# A nanobody against a LuxR-type helix-turn-helix protein

A binder at this site has to cover nonpolar and aromatic side chains that lie among acidic and basic ones. Burying the oily surface is favorable, but burying a charge or a backbone polar group without giving it a partner is costly. The target is an HTH luxR-type domain-containing protein from unclassified Candidatus Gastranaerophilales, and the binder is a nanobody.

Target sequence: MLGHEITNVKRENSKSILTGRELEYLSLASIGCENKMIGTILTVSKATVKKTFETVFVKLHARNRAHAVTIAFVHNILSEEIIRNITDKYSEKLQKYFYQD

Starting nanobody: QVQLVESGGGLVQAGGSLRLSCAASGFTSSIQVVRWYRQAPGKEREWVAAIIILVGRTYYADSVKGRFTISRDNAKNTVYLQMNSLKPEDTAVYYCNVLVAGGDDSTENYWGQGTQVTVSA

Computed backbone of the complex, before any changes:
């Protein structure tokens, strides 16, 4: 698991720019989960989800969610392996999500 | 313009196999999830299987685990549902559903017209 730390994405390798929890938020977004669903999966309010993404956008210099996901992949902050691990962790709730819409 | 085309349905004897296809075209935003649903006459539509396109992670309803396999061919923009060991209770219209990134934190659903699968005893 990548370490968690406060960091600045402007300069360096992407390691430790986002916390492990922030990576969970971004990973769920990358597979199509909306803020309400992310809140359900992570057991936090929708407001907390929105606030967390605001922090992530600042850290990544992202304009929006799609841009943040792209930046994260380009800089190896996010990867298919990371997303697979997180989808394994939340597998039961993710399966339930696919019935909703 | 956006299209989802299901194919591969038909009549098959119990124990047989069919492969359904869902071909997607005309989408300008990335497809995030492809799902299969089915609906038997007089019953509610039920979820069957899903694949998360980015990572290839698959999920199945308990009633089809071990018999059905969902897979993707990103080069052809097509998702498949391989159905083995078919039972009469698998008889239904099968629908492809795609979840696509919408705006900001939203998603949009698109549905195909469905393909009939009939499993005879």
């Amino acid at each position: 698991m990548l370490g968690h730390e406060i960091t600045n994405v402007k300069r360096e390798n992407s390691k430790s720019i986002l916390t492990g929890r922030e990576l969970e938020y971004l990973s769920l977004a990358s597979i199509g989960c909306e803020n309400k669903m992310i809140g359900t999966i992570l057991t936090v309010s929708k407001a907390t989800v929105k606030k967390t993404f605001e922090t992530v956008f600042v850290k990544l210099h992202a304009r929006n969610r799609a841009h943040a996901v792209t930046i994260a992949f380009v800089h190896n902050i996010l990867s298919e392996e990371i997303i697979r691990n997180i989808t394994d962790k939340y597998s039961e709730k993710l399966q339930k999500y696919f019935y909703q819409d | 313009q956006v299209q989802l085309v299901e194919s591969g349905g038909g009549l098959v004897q119990a124990g047989g196999s069919l492969r359904l296809s869902c071909a997607a075209s005309g989408f300008t935003s990335s497809i995030q999830v492809v799902r299969w649903y089915r609906q038997a006459p007089g019953k509610e539509r039920e979820w069957v299987a899903a694949i998360i396109i980015l990572v290839g992670r698959t999920y199945y309803a308990d009633s089809v685990k071990g018999r059905f396999t969902i897979s993707r061919d990103n080069a052809k923009n097509t998702v498949y549902l391989q159905m083995n060991s078919l039972k009469p209770e698998d008889t239904a219209v099968y629908y492809c559903n795609v979840l696509v990134a919408g705006g900001d934190d939203s998603t949009e659903n698109y549905w195909g017209q469905g393909t009939q699968v009939t499993v005879s005893a």

All structures and binding effects described here are calculated, not measured. Numbering runs sequentially along each chain, without an antibody numbering scheme.

At the start, the nanobody's CDR2 lies against the target's I31, F73 and the stretch from E80 to D88. CDR3 meets the target's G32, E34 and N35, while CDR1 and the framework reach its F98 and Y99. Every mutation is in the nanobody, and each mutant is built on and compared with the incumbent, the best design so far.

## Y59H

Y59H leaves predicted binding essentially unchanged, so the starting design stays. In CDR2, the tyrosine rests against the target's Q95, whereas histidine touches and hydrogen-bonds to its Y99. Framework W47 also gains a hydrogen bond to that residue's backbone. One set of contacts seems to replace another of similar worth.

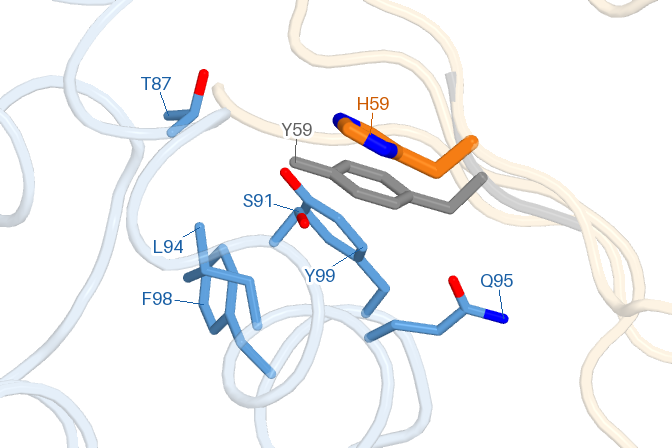
Y59H near Q95, F98 and Y99, with the old side chain in gray, the new one in orange and target residues in blue. The close-ups each come from a single predicted structure, whose polar contacts are dashed; the text goes by what most predictions agree on, which may be fewer bonds.

## R35P and R57D

Together, R35P and R57D are predicted to diminish binding greatly, and the mutant cannot be placed reliably on the target. R35 in CDR1 hydrogen-bonds to the backbone of the target's F98, which a proline side chain cannot do. R57 in CDR2 forms a salt bridge with the target's D88, which aspartate would repel. Either loss could be responsible.

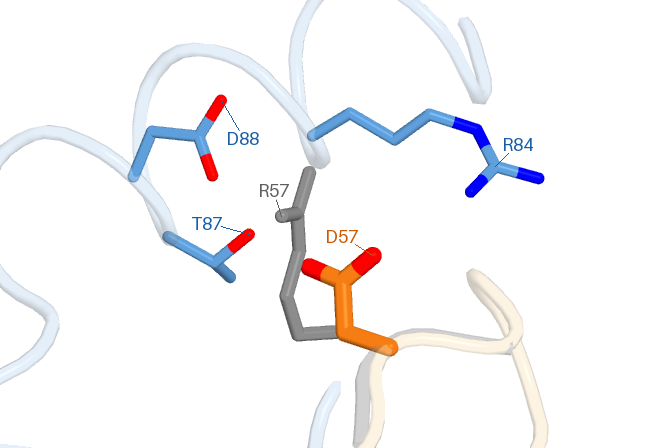
R57D near the target's R84, T87 and D88, with the mutant laid onto the earlier pose.

## L54K

With L54K, predicted binding is weaker. The CDR2 leucine lies against the target's F73, and the lysine mutant has no dependable binding geometry. A plausible cause is the cost of stripping water from a charged group in nonpolar surroundings.

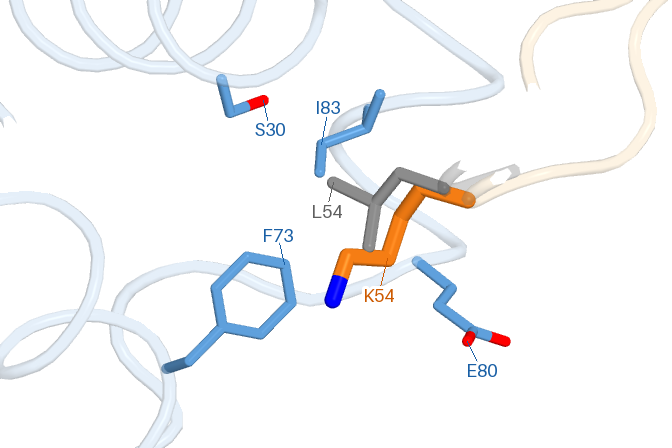
L54K among the target's S30, F73, E80 and I83.

## T107H

T107H is predicted to boost binding and becomes the incumbent. The CDR3 threonine touches the target's G32 and hydrogen-bonds to E34, while histidine keeps only a packing contact with E34. The gain may come from nearby: the binder's D104 now touches the target's R65, and D105 makes a salt bridge with R65 and a hydrogen bond to the N35 backbone.

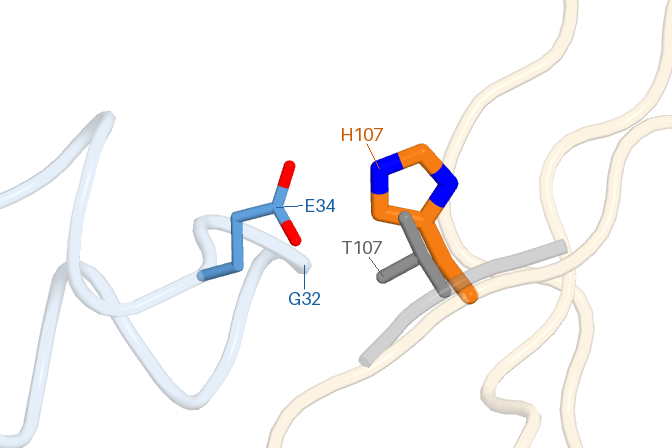
T107H beside the target's G32 and E34.

## R57V

R57V is predicted to diminish binding and is dropped. Arginine lies along the target's R84 and pairs with D88, whereas the short valine only grazes T87. In this pose, the salt bridge appears to be lost with little in return.

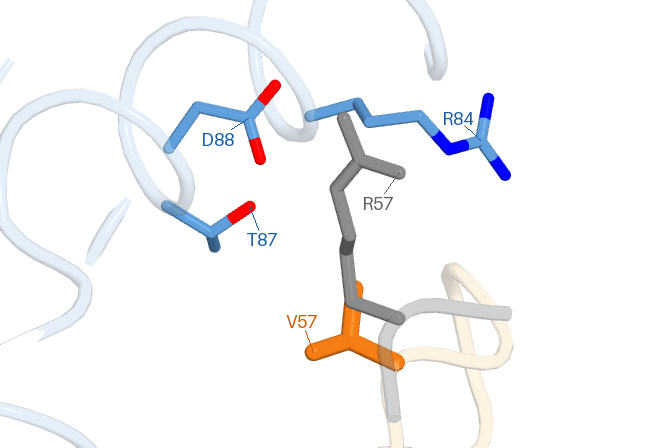
R57V near the target's R84, T87 and D88.

## I52P, R57V and Y59H

Predicted binding is stronger with I52P, R57V and Y59H combined, and this mutant takes over as the incumbent. The nanobody shifts on the target. P52 keeps isoleucine's contact with the target's I31 but leaves T87 and Y99. V57 nestles against the target's E80, I83 and R84, and H59 hydrogen-bonds to T87, giving up tyrosine's contacts with S91, Q95 and Y99.

Elsewhere, the binder's L54 reaches the target's A66 and framework Y37 bonds to the Y99 backbone, while Q32 and V33 in CDR1 lose contacts. Neither R57V nor Y59H helps when tried alone, and I52P has no separate test, so the credit belongs to the combination. The new pose seems to give valine a seat it previously lacked.

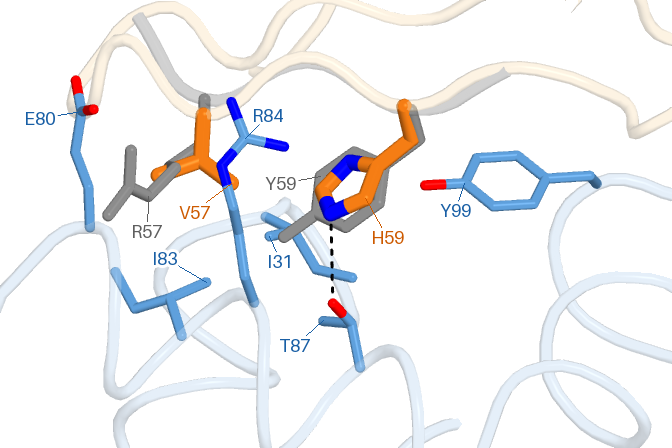
Y59H and R57V near the target's I31, E80, I83, R84, T87 and Y99, with the old binder laid onto the new pose.

## L54I

Under L54I, predicted binding is much weaker. Leucine touches the target's A66 and V69, but isoleucine keeps only V69, and framework W111 loses the target's D101. Isoleucine is just as nonpolar but branches closer to the backbone. Taken with the lysine result, this suggests that both shape and hydrophobicity matter here.

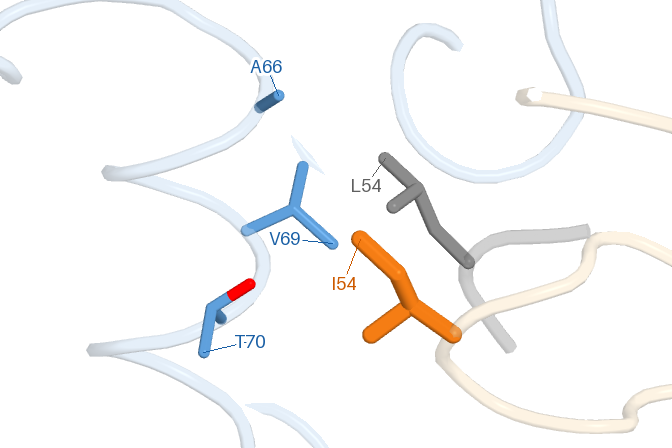
L54I against the target's A66, V69 and T70.

## L99N and G103P

The CDR3 pair L99N and G103P is predicted to boost binding, and both are carried forward. The binder's L99 touches the target's F98, while asparagine only brushes G32. Position 103 makes no steady contact before or after.

The binder's R35 moves from the target's Y99 to F98, and H59 gains a hydrogen bond to Y99, although L54 loses V69. Proline may stiffen the loop, or removing leucine may make room for R35, but this mutant cannot separate the two.

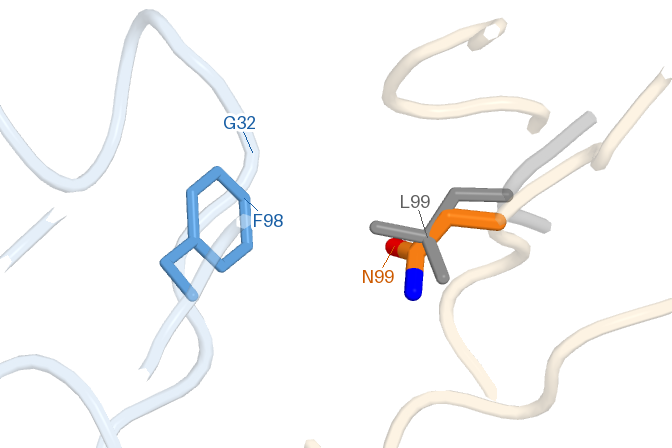
L99N near the target's G32 and F98.

## S106Y

S106Y is predicted to diminish binding sharply. Serine and tyrosine alike only skim the target's E34, so their own contacts do not explain the result. The neighboring D105 loses its contact with the target's E34 and its bond to the N35 backbone, and R35 loses its bond to the F98 backbone. The bulky ring may unsettle CDR3.

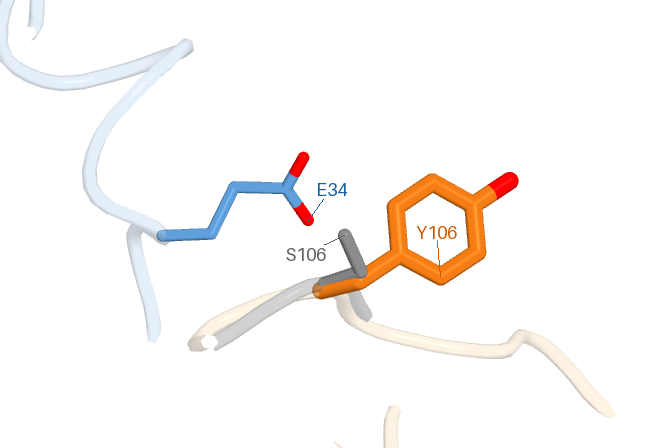
S106Y beside the target's E34.

## H107T

Restoring threonine with H107T makes predicted binding far weaker. In the incumbent, histidine lies against the target's G32 and E34 and hydrogen-bonds to the G32 backbone. Threonine bonds to E34 but gives up G32, and the binder's R35 and H59 lose hydrogen bonds too. Histidine is thus preferred in both backgrounds, perhaps because it helps position CDR3 and the surrounding interface.

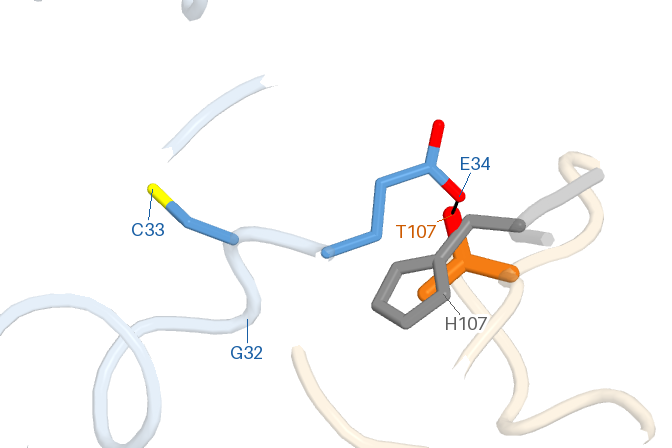
H107T along the target's G32, C33 and E34.

## V57N

Predicted binding is much weaker with V57N. Valine fits against the target's E80, I83 and R84, whereas asparagine makes only glancing contact with R84 and T87. The pose shifts, and the binder's Y37 loses its hold on the target's Y99. Despite the nearby charges, this seat seems to suit a nonpolar group, which can rest on isoleucine and the hydrocarbon stems of glutamate and arginine.

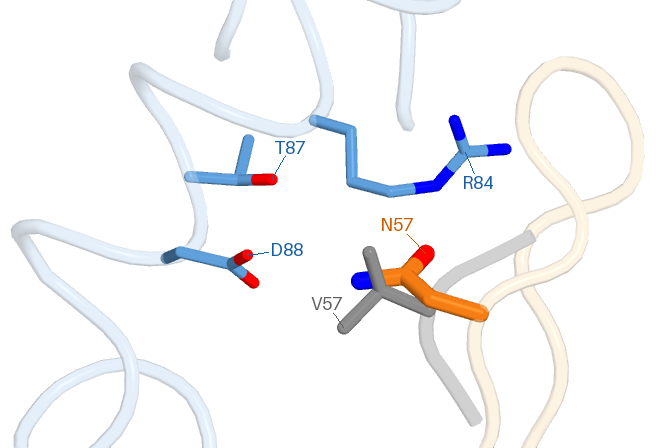
V57N near the target's R84, T87 and D88, with the old binder laid onto the new pose.

## H59Y

The reversal H59Y is predicted to diminish binding heavily. Histidine hydrogen-bonds to the target's T87 and Y99. Tyrosine touches both, plus I31, but makes neither bond, and the binder's V57 loses the target's I83. The two residues are interchangeable in the starting design, so the preference for the smaller polar ring probably depends on the shifted pose.

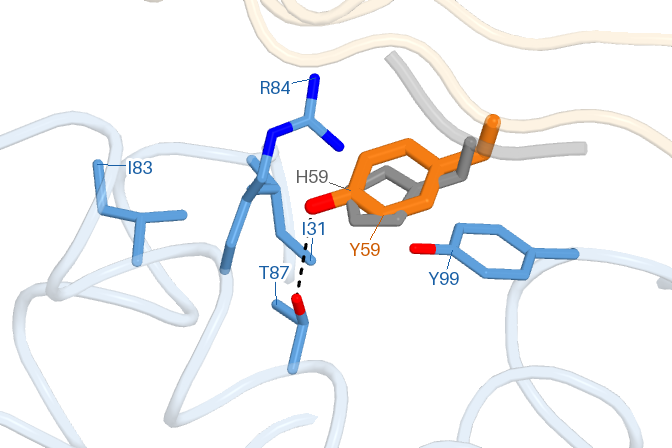
H59Y among the target's I31, I83, R84, T87 and Y99.

## Q32W

Q32W is predicted to boost binding, making it the new incumbent. The CDR1 glutamine hardly reaches the target's G32, whereas tryptophan spreads over G32, R65, A66 and V69. The binder's L54 regains V69 and D105 adds a backbone-to-backbone hydrogen bond with the target's N35, though H59 loses Y99. The broad indole ring probably pays its way by burying surface that glutamine leaves uncovered.

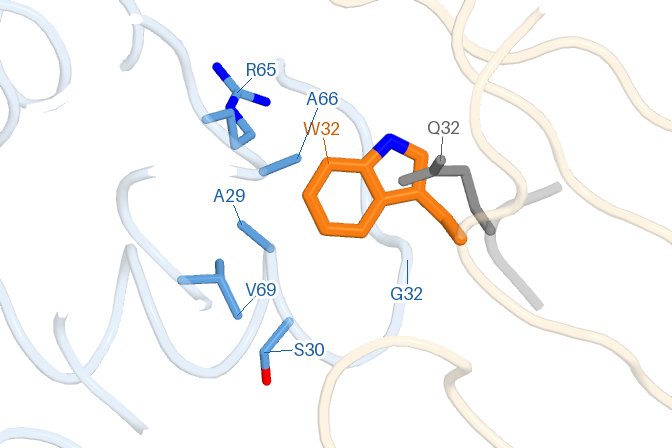
Q32W near the target's G32, R65, A66 and V69.

## R35L and S106V

For R35L with S106V, predicted binding is far weaker. Arginine lies against the target's F98, while leucine touches Y99 instead. Valine, like serine, scarcely meets the target's E34. The binder's W32 and L54 both lose V69, and D105 loses its backbone-to-backbone bond with the target's N35. Removing arginine from an aromatic neighbor and crowding CDR3 are both possible causes.

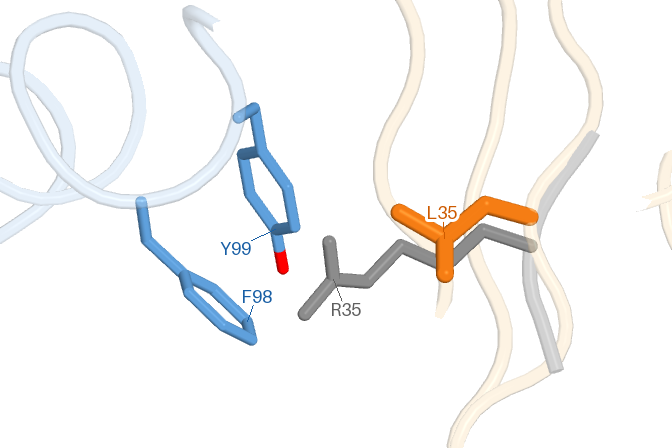
R35L beside the target's F98 and Y99.

## P52L and L54A

P52L and L54A together are predicted to diminish binding severely, and no trustworthy arrangement of the complex emerges. In the incumbent, P52 rests on the target's I31 and L54 on A66 and V69. Leucine at 52 removes proline's backbone restraint, and alanine at 54 may leave a gap. Their separate effects are unknown.

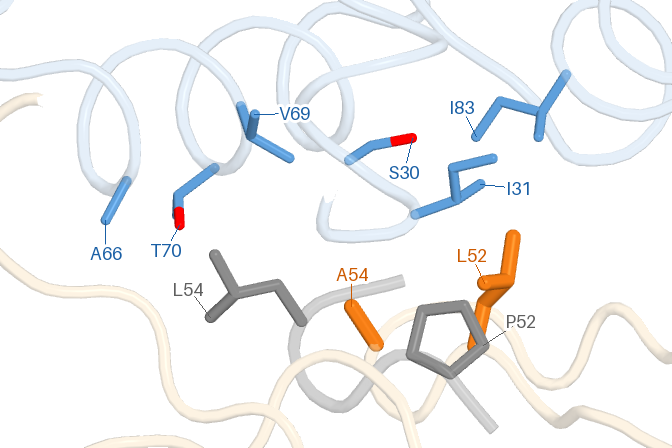
P52L and L54A near the target's I31, A66 and V69.

## V57H

V57H leaves predicted binding much weaker. Histidine hydrogen-bonds to the target's D88 but abandons valine's seat on E80, I83 and R84. The pose shifts, and the binder's W32 comes away from the target's R65, A66 and V69. The new hydrogen bond seems a poor trade for that packing.

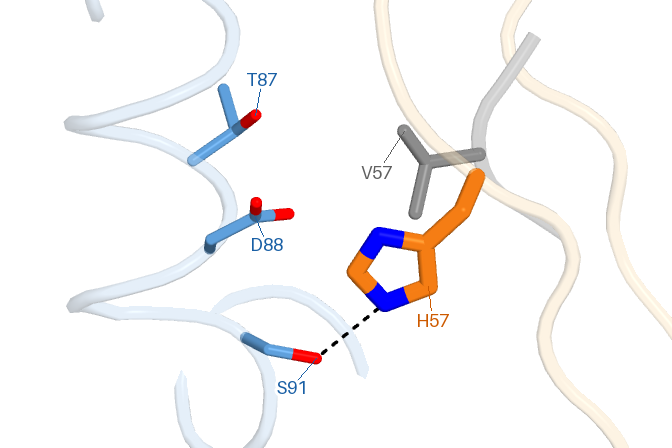
V57H near the target's T87, D88 and S91, with the old binder laid onto the new pose.

## P52K, V57A and S106F

With P52K, V57A and S106F, predicted binding is far weaker and the placement on the target is uncertain. Lysine puts a charge where proline meets the target's I31, alanine trims the side chain that meets E80, I83 and R84, and phenylalanine adds bulk near E34. Any of these could contribute.

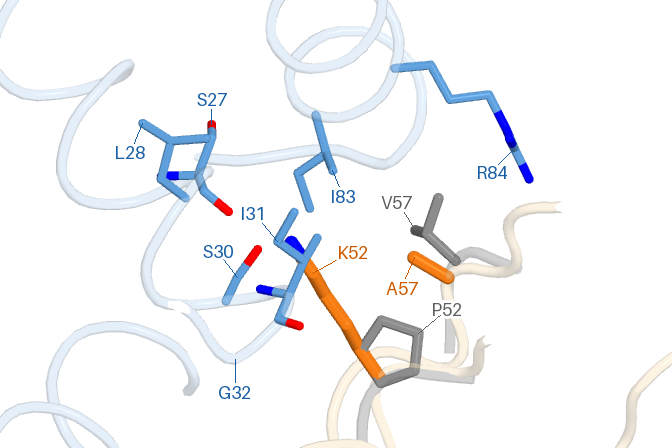
V57A and P52K near the target's I31, I83 and R84, with the mutant laid onto the earlier pose.

## What the target wants from a binder

The best design overall is the Q32W mutant, which also carries I52P, R57V, Y59H, L99N, G103P and T107H. Its interface is modelled with confidence, and its predicted binding is much stronger than that of the starting nanobody.

Final nanobody: QVQLVESGGGLVQAGGSLRLSCAASGFTSSIWVVRWYRQAPGKEREWVAAIPILVGVTHYADSVKGRFTISRDNAKNTVYLQMNSLKPEDTAVYYCNVNVAGPDDSHENYWGQGTQVTVSA

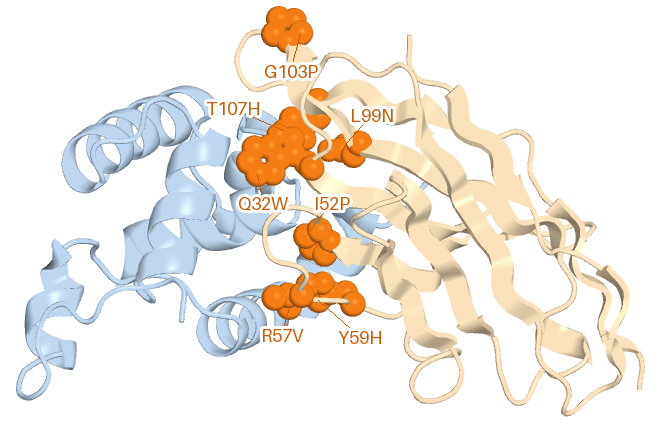
The final complex, with the target in pale blue, the binder in pale orange and side chains that differ from the start as orange spheres.

The predictions favor closely fitted nonpolar side chains across CDR1 and CDR2. The target's A66 and V69 take a broad aromatic ring from binder position 32 and a leucine from 54. The binder's P52 covers the target's I31, V55 meets F73 and I83, and a compact valine at 57 sits on E80, I83 and R84.

Around this core, the predictions favor well-placed polar groups: histidine at 59 for the target's T87, histidine at 107 for its G32 and E34, and aspartate at 105 for its N35 and R65. The target's C-terminal end is held by the binder's R35 at F98, Y37 and W47 at Y99, and R45 and W111 at D101. Of these, only position 35 is varied, and never alone.

The predictions argue against lysine or isoleucine at 54, asparagine or histidine at 57, and a return to tyrosine at 59 or threonine at 107. They also caution against enlarging S106 or replacing R35, though most of that evidence comes from combined mutations. The preferences at 57 and 59 appear only after CDR2 is reseated, so they should be applied together with P52.